# Shaping a minibinder for a bacterial nucleotidyl transferase domain

Our target is a bacterial protein containing a polymerase nucleotidyl transferase domain. The site we care about spans helices, strands and loops, with exposed leucines and phenylalanines lying among charged side chains.

Here is the target: MTIETFIEKLKEACPAGLLSVVLYGSAAAGDHLPKKSDLNILVLLADLKLQRLKALAPVAAAWDRAGHPAPLLFTPGQLRQSADVFPIELLDMQDAHRILVGEDLIGAIEVHRNNLRLQIEHELKGQHIQLRREYLLTRGKAGAVVRLMVESLSTFMVLFRAALRLYQPAVPLQKMEALKALTAFIPFRLDVFQTLQAVKAGEQSRRGLPVDELFSGYLESIELVINAVDSFDTSGG

And here is our starting binder, 74 residues long: GRPDPPQLRALKARLRDLARRLREAIARVEAAGGGASDEQYAEPEETFFEEQFAFYVVNVRWNDAENHAFLRSL

Structure prediction before any mutation:
């Protein structure tokens, strides 16, 4: 199912209540729609009462079966509500979205900096606790510790990029560039994150890695960012 | 196959629960045959909203074929 066919099916299912169709995420950041990349779609609807949900379900299922992420179905009120509770995700969508149908109902939604700080702090602390618990399960075995760091890397890079938003209004879309920019404010071990990214990409061998030193630097970096976010003063913004 | 990270495991467990609750909520409205209460009509919409946000988090943070297959299985 192509995106054009999906949009046609949406219009057929919701002729009056389809407000907007939005491409978001990495595919929206490029100048061209990719042929095979995951297409993240948000559909904005006048309502999501049961009758409409039933009409949309087969269209959403067919899109998902085509290998794309399941489309998000929100009302504008639900989208605004998500900005109060999940500012990280909404801000990321605001930075990288493209309107395929209808109006841009995304760009004007207000995201409060205190809500952003609270979400970042909560998620970083939770992920930090889980990282320590998973480390204990590795029993310190080097291969398992490397896997743990590599598997958690994307999560912490997303949260570090979100933390950069506390310090500057525009952040790089590329996560490693955002982490590099964050070092101007929080002196964490960027080199550890660069090493782990290279290992994840298969660009650096896992053999002979200084695993204990890498993990120590990884934990210390996460702690530094947690402490900075925890003490960040949002009263001015 | 690797074991999922703890946050993803919790999210998948929540998604299984939400999907089950959504099916049950829809069934209650259909069984009522037009006699459902306002609360019964609202329950599928509220449950669906919670499910959609959980889908969003998976799509943003754990966007891979294995996790898309999990979402399709719901």
């Amino acid at each position: 199912m192509t995106i054009e066919t999906f949009i046609e099916k949406l219009k057929e299912a919701c002729p009056a209540g389809l407000l907007s169709v939005v491409l978001y995420g990495s595919a929206a950041a490029g100048d061209h729609l990719p042929k095979k990349s995951d297409l993240n779609i948000l559909v904005l609807l006048a309502d999501l009462k049961l009758q409409r949900l039933k009409a949309l379900a087969p269209v959403a299922a067919a899109w998902d079966r085509a290998g794309h992420p399941a489309p998000l179905l929100f009302t504008p009120g639900q989208l605004r509500q998500s900005a109060d509770v999940f500012p990280i995700e909404l801000l990321d969508m605001q930075d990288a979205h493209r309107i395929l149908v209808g109006e841009d109902l995304i760009g004007a939604i207000e995201v409060h900096r205190n809500n952003l700080r609270l979400q970042i702090e909560h998620e970083l602390k939770g992920q930090h606790i889980q990282l320590r618990r998973e480390y204990l399960l590795t029993r310190g075995k080097a291969g398992a510790v490397v896997r743990l760091m590599v598997e958690s890397l994307s999560t912490f890079m997303v949260l570090f990029r979100a933390a950069l938003r506390l310090y500057q209004p525009a952040v790089p879309l590329q996560k490693m560039e955002a982490l590099k920019a964050l070092t101007a404010f929080i002196p964490f071990r960027l080199d550890v994150f660069q090493t782990l990214q290279a290992v994840k990409a298969g660009e650096q061998s896992r053999r002979g890695l200084p695993v204990d030193e890498l993990f120590s630097g990884y934990l210390e970096s996460i702690e530094l960012v947690i402490n900075a976010v925890d003490s960040f003063d949002t009263s001015g913004g | 196959g690797r074991p999922d990270p703890p946050q993803l495991r919790a999210l998948k467990a929540r998604l299984r629960d939400l999907a089950r609750r959504l099916r049950e909520a829809i069934a209650r409205v259909e069984a009522a045959g037009g006699g459902a209460s306002d609360e019964q009509y609202a329950e599928p919409e509220e449950t669906f909203f919670e499910e959609q946000f959980a889908f969003y988090v998976v799509n943003v943070r754990w966007n891979d074929a294995e996790n898309h297959a999990f979402l399709r299985s719901l």

Every structure and every verdict on binding here is predicted, and none is measured.

The binder has three helices, and the second supplies most of the contacts. In each round, a script makes one or more replacements in the best binder so far, which we call the incumbent, and we compare the result with that incumbent.

## The charged contacts and their neighbours

We begin with arginine 61 to lysine. This arginine, on the binder's second helix, forms salt bridges with the target's Glu89 and Glu123. The replacement is predicted to be harmful, and the binder can no longer be placed reliably. Lysine keeps the charge, but perhaps cannot span two carboxylates as arginine's broad tip can.

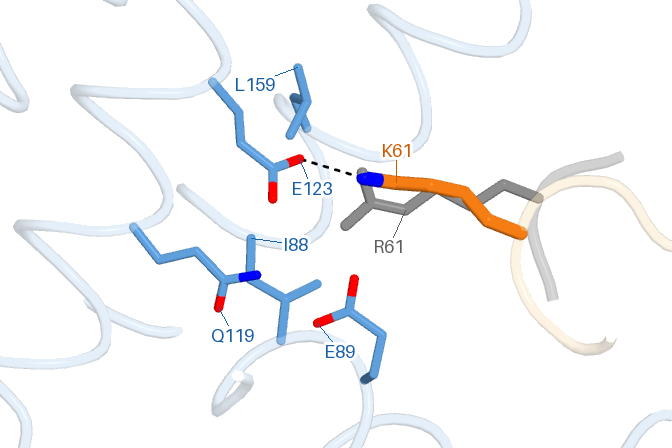
Arginine 61 to lysine, with the old side chain gray, the new one orange, and target residues, including Glu89 and Glu123, blue. Here and below, any dashes link polar atoms that lie close in one sampled model; the text goes by what most predictions agree on, which may be fewer bonds.

Round two changes glutamate 30 to aspartate on the first helix, where the glutamate pairs with the target's Lys54. Computed binding goes up, and this becomes the incumbent. The same salt bridge is present afterwards, so the contacts alone don't explain the gain.

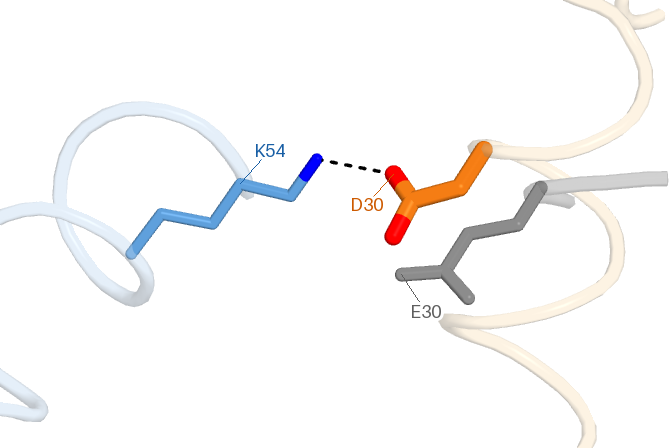
Glutamate 30 to aspartate, beside the target's Lys54.

Round three combines valine 57 to leucine, arginine 61 to lysine and histidine 68 to tryptophan. The valine touches the target's Phe86, the arginine holds its glutamate pair, and the histidine, on the third helix, rests against the target's Pro69. We get a much poorer predicted binder, with no dependable placement. The lysine is a suspect from round one, but we cannot apportion the blame.

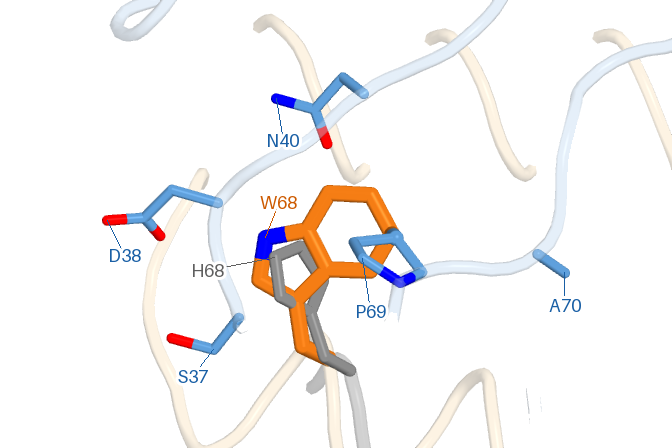
Histidine 68 to tryptophan, near the target's Ser37, Asp38 and Pro69.

Next comes glutamate 45 to phenylalanine, on the second helix. The glutamate lies against the target's Lys49 and hydrogen-bonds to the backbone of Leu50. The modelled interaction gets far weaker, and the arrangement of the complex becomes uncertain. Despite the nearby leucines, a bulky ring with no polar tip seems ill suited to this spot.

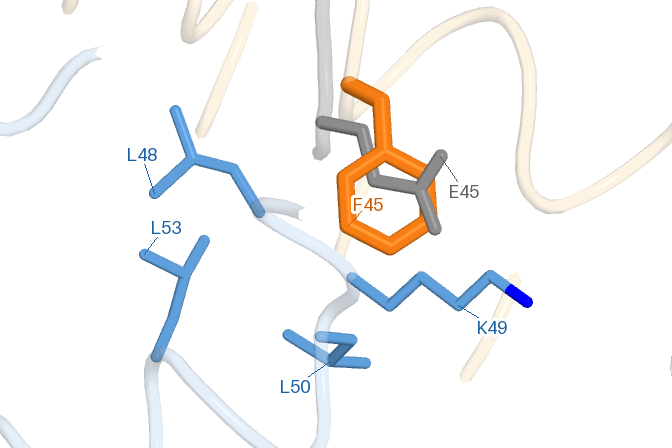
Glutamate 45 to phenylalanine, beside the target's Leu48, Lys49 and Leu50.

## Along the target's strand

Round five takes phenylalanine 55 to methionine, further along the second helix, where the ring touches the target's loop residue Ala70. This is predicted to be advantageous, and we carry it forward. The methionine meets the target's Leu72 instead, and a flexible, nonpolar chain may fit that strand surface more comfortably.

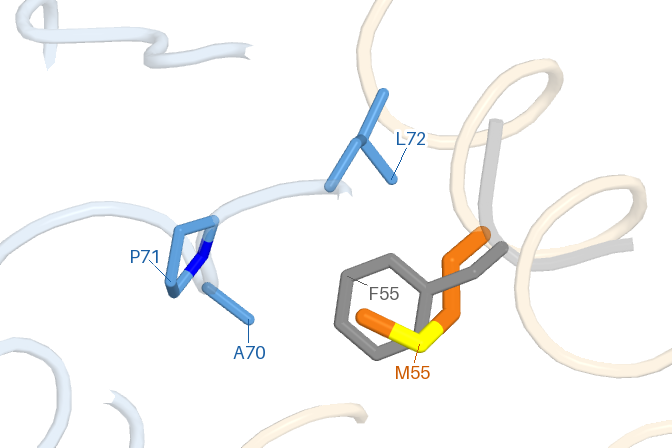
Phenylalanine 55 to methionine, with the target's Ala70, Pro71 and Leu72.

One helical turn on, we try asparagine 59 to glycine. The asparagine hydrogen-bonds to the target's Tyr24 and to the backbone of Ala70. Computed binding goes down sharply. Glycine makes no lasting contact, and other contacts shift, with the binder's Pro44 and Glu45 letting go of the target's Leu50. Losing the hydrogen bonds probably matters, and glycine may also loosen the helix.

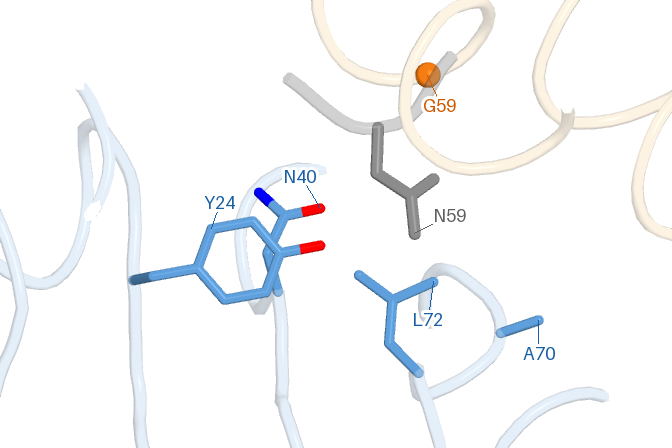
Asparagine 59 to glycine, near the target's Tyr24 and Ala70.

Round seven changes methionine 55 to isoleucine, at the contact with the target's Leu72. The replacement is predicted to be harmless but no advance, so methionine stays. Isoleucine touches the same leucine, suggesting that either aliphatic shape will serve.

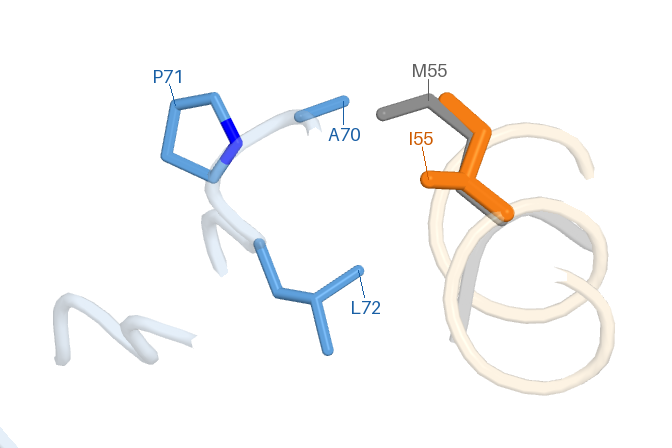
Methionine 55 to isoleucine, beside the target's Pro71 and Leu72.

Now consider asparagine 59 to arginine, again at the link to the target's Tyr24 and Ala70. The modelled interaction gets weaker. Arginine keeps the bond to the Ala70 backbone and leans on the target's Pro69 and Leu72, but loses the bond to Tyr24. Retaining part of asparagine's role may be why it costs less than glycine.

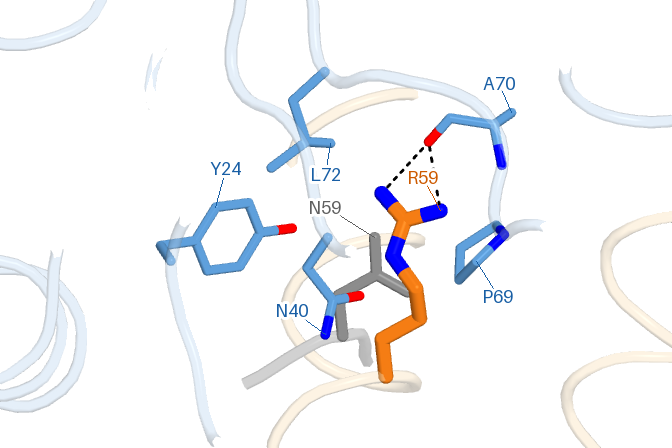
Asparagine 59 to arginine, among the target's Tyr24, Pro69, Ala70 and Leu72.

## Across the face of the second helix

In round nine we have valine 57 to isoleucine, where the valine sits against the target's Phe86. This is predicted to be severely damaging. Isoleucine contacts the target's Glu89 instead, and far along the helix, the binder's Pro44 and Glu45 lose their hold on the target's Lys49 and Leu50 region. One extra carbon may be enough to shift how the whole helix sits.

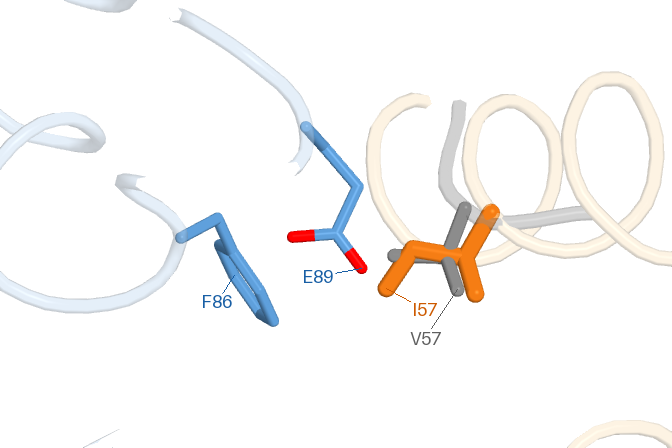
Valine 57 to isoleucine, with the target's Phe86 and Glu89.

Round ten repeats arginine 61 to lysine on the present incumbent, whose arginine still bridges the target's Glu89 and Glu123. The result is again a poorer predicted binder. This time we can see the contacts: lysine keeps Glu123 and gives up Glu89. That supports the idea that reaching both acids takes arginine's shape as well as its charge.

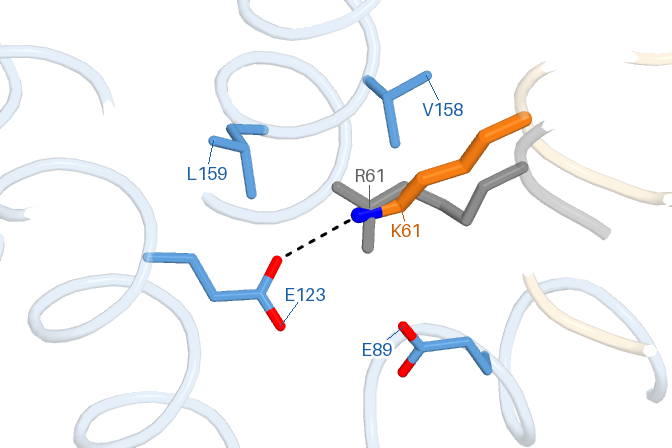
Arginine 61 to lysine, near the target's Glu89, Glu123 and Val158.

Then we take glutamate 45 to glycine, at the contact with the target's Lys49 and the Leu50 backbone. Computed binding goes down a long way, and no trustworthy pose emerges. Since removing the side chain hurts just as a large ring does, crowding cannot be the whole story. The glutamate itself probably contributes.

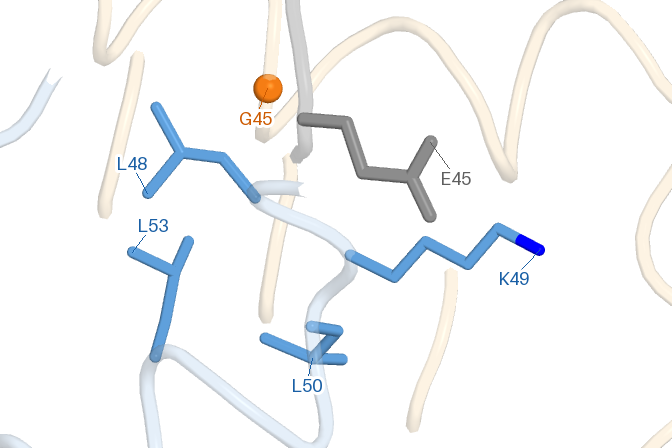
Glutamate 45 to glycine, beside the target's Lys49 and Leu50.

Round twelve brings phenylalanine 48 to aspartate, methionine 55 to arginine and valine 57 to isoleucine. The phenylalanine nestles among the target's Leu48, Leu53 and Leu73, while the methionine touches its Leu72 and the valine its Phe86. Together these are predicted to be very harmful, leaving the binder's position unresolved. Putting charges against nonpolar surfaces is probably costly, but the isoleucine is damaging on its own, so we cannot isolate their effect.

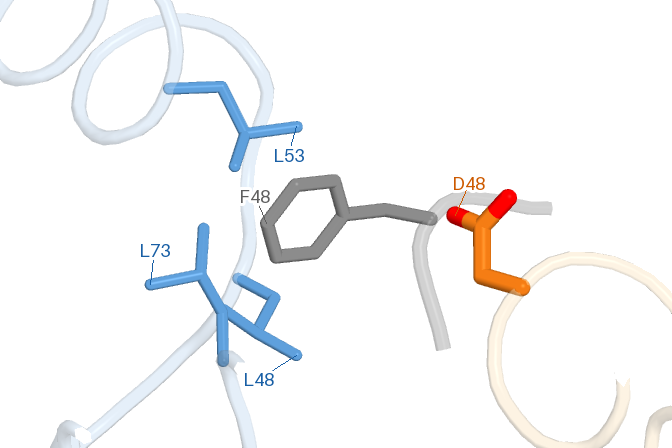
Phenylalanine 48 to aspartate, among the target's Leu48, Leu53 and Leu73.

## The flanks and the polar contacts

Out on the third helix, we try arginine 72 to lysine, where the arginine lies against the target's Asp64. The modelled interaction gets weaker. Lysine keeps both the charge and that contact, so we have no clear structural explanation.

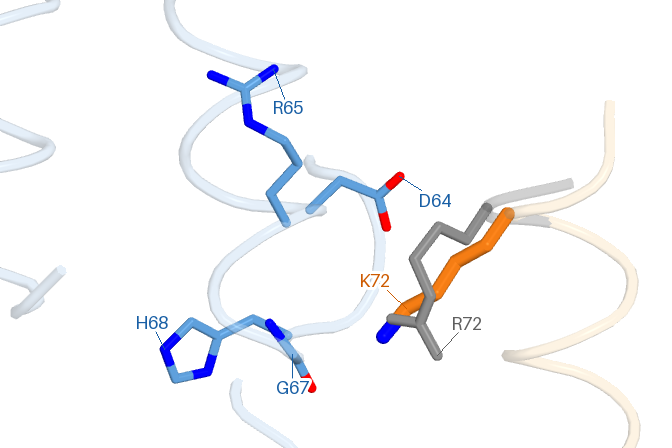
Arginine 72 to lysine, near the target's Asp64, Gly67 and His68.

Round fourteen combines arginine 2 to glutamate, asparagine 59 to threonine and arginine 61 to phenylalanine. The binder's Arg2, in its opening loop, touches the target's Glu151. Its Asn59 bonds to the target's Tyr24 and Ala70, and its Arg61 pairs with Glu89 and Glu123. This is a far poorer predicted binder, with no convincing placement. An acid facing an acid, disturbed hydrogen bonds and lost salt bridges could all contribute.

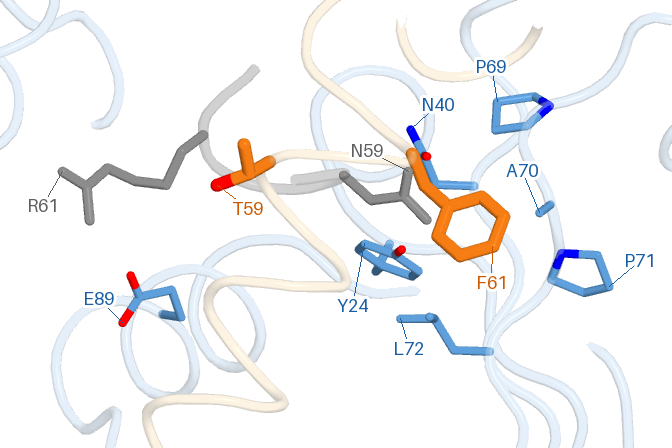
Arginine 61 to phenylalanine and asparagine 59 to threonine, laid onto the earlier design's pose near the target's Tyr24, Ala70 and Glu89.

## The nonpolar patches around the target's Phe86 and Leu50

Round fifteen changes tyrosine 56 to methionine, on the second helix. The tyrosine touches the target's Leu72, Phe74, Glu89 and Met93, and hydrogen-bonds to the backbone of Glu89 and Leu90. Computed binding goes up substantially, and we have a new incumbent. Methionine gives up those bonds, keeps Leu72, Phe74 and Met93, and adds the target's Ser82 and Phe86. The binder's Phe53 also gains contact with the target's Phe74 and Gln81. A flexible chain seems to suit this largely nonpolar pocket better than a rigid ring with a hydroxyl.

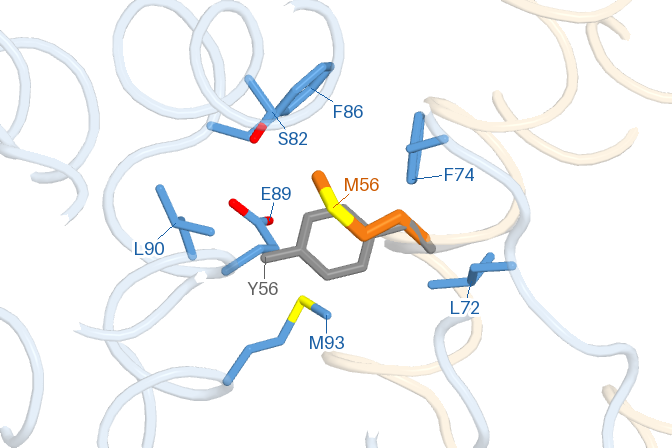
Tyrosine 56 to methionine, among the target's Leu72, Phe74, Ser82, Phe86 and Met93.

Next is glutamate 45 to aspartate. The glutamate now touches the target's Lys49 and Leu50, and still bonds to the Leu50 backbone. The replacement is predicted to be highly damaging. Aspartate holds no stable contact, and the binder's Asn59 loses its bond to the target's Ala70, among other shifts. The charge is unchanged, so alongside phenylalanine and glycine, this suggests a need for glutamate's particular reach and polar tip.

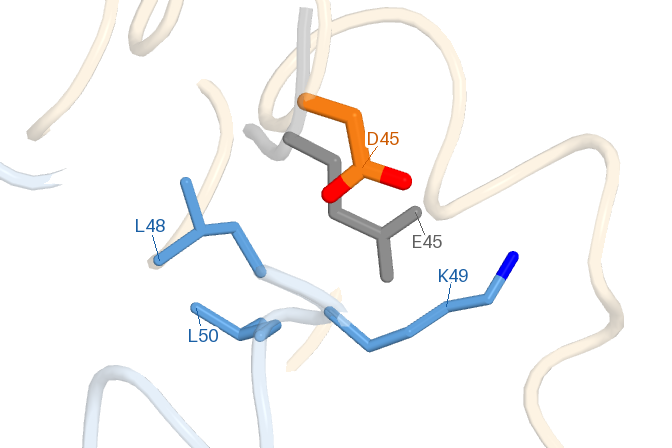
Glutamate 45 to aspartate, with the target's Leu48, Lys49 and Leu50.

Round seventeen brings valine 29 to isoleucine on the first helix, with proline 44 to valine and phenylalanine 53 to leucine on the second. The valine and proline both touch the target's Leu50, and the phenylalanine meets its Phe74, Gln81, Ser82 and Phe86. The modelled interaction gets stronger, and all three are carried forward.

The binder's Ile29 keeps the Leu50 contact, its Val44 only grazes the target's Leu50 and Leu53, and the new leucine retains all the ring's partners except Gln81. Better nonpolar fit or a more regular helix without proline might help, but no single replacement can take the credit. Notice that the binder's Glu45 loses its contact and backbone bond with the target's Leu50, so that bond alone is unlikely to explain the preference for glutamate.

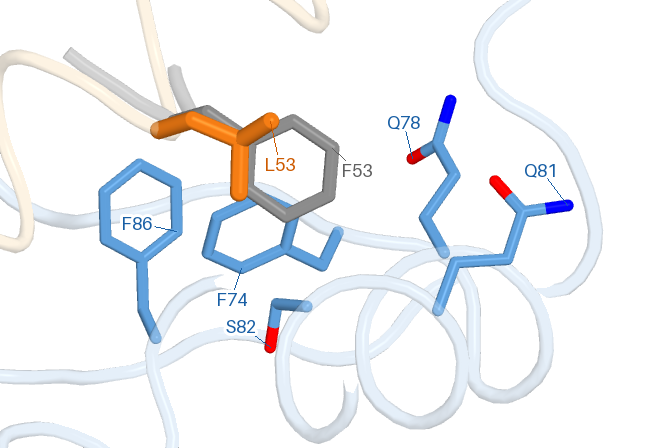
Phenylalanine 53 to leucine, near the target's Phe74, Gln81, Ser82 and Phe86.

Round eighteen takes valine 44 to serine, where the valine lightly brushes the target's Leu50 and Leu53. It is predicted to be tolerated, with essentially no change, and the incumbent stays. Serine makes no persistent contact, which suggests that the valine's light touch adds little.

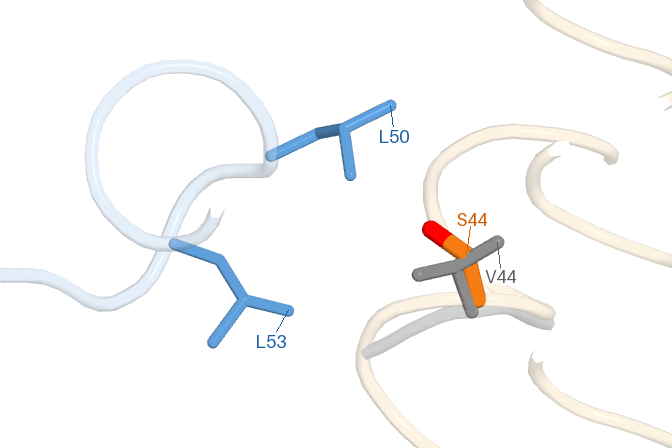
Valine 44 to serine, beside the target's Leu50 and Leu53.

## The interface as a whole

The best design overall carries glutamate 30 to aspartate, phenylalanine 55 to methionine, tyrosine 56 to methionine, valine 29 to isoleucine, proline 44 to valine and phenylalanine 53 to leucine. It is a far better predicted binder than the start, and its interface is modelled with confidence.

Here is its sequence: GRPDPPQLRALKARLRDLARRLREAIARIDAAGGGASDEQYAEVEETFFEEQLAMMVVNVRWNDAENHAFLRSL

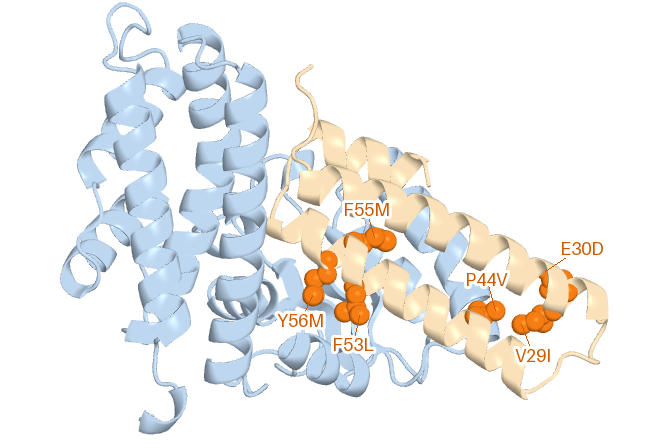
The whole final complex, with the target pale blue, the binder pale orange, and side chains that differ from the start as orange spheres.

So what does this target want? The predictions favor a nonpolar face on the binder's second helix, where Phe48, Phe49 and Leu53 cover the target's leucines and phenylalanines. Methionine at binder position 56 gives the largest predicted gain, and position 55 accepts methionine or isoleucine. At position 57, against the target's Phe86, valine is strongly preferred to the slightly larger isoleucine. On the first helix, the binder's Ile26 and Ile29 cover the target's Leu50.

Around that face, the predictions favor polar side chains of particular shapes: glutamate at 45 beside the target's Lys49, asparagine at 59 for its Tyr24 and Ala70, and arginine at 61 for its Glu89 and Glu123. They also prefer aspartate at 30 and arginine at 72, while position 44 takes valine or serine equally well.

They argue against glycine at 45 or 59, extra bulk at 45 or 57 and, less certainly, charges on the nonpolar face. They also caution against treating like charges as interchangeable, because aspartate at 45 and lysine at 61 or 72 all preserve the charge and all lower computed binding.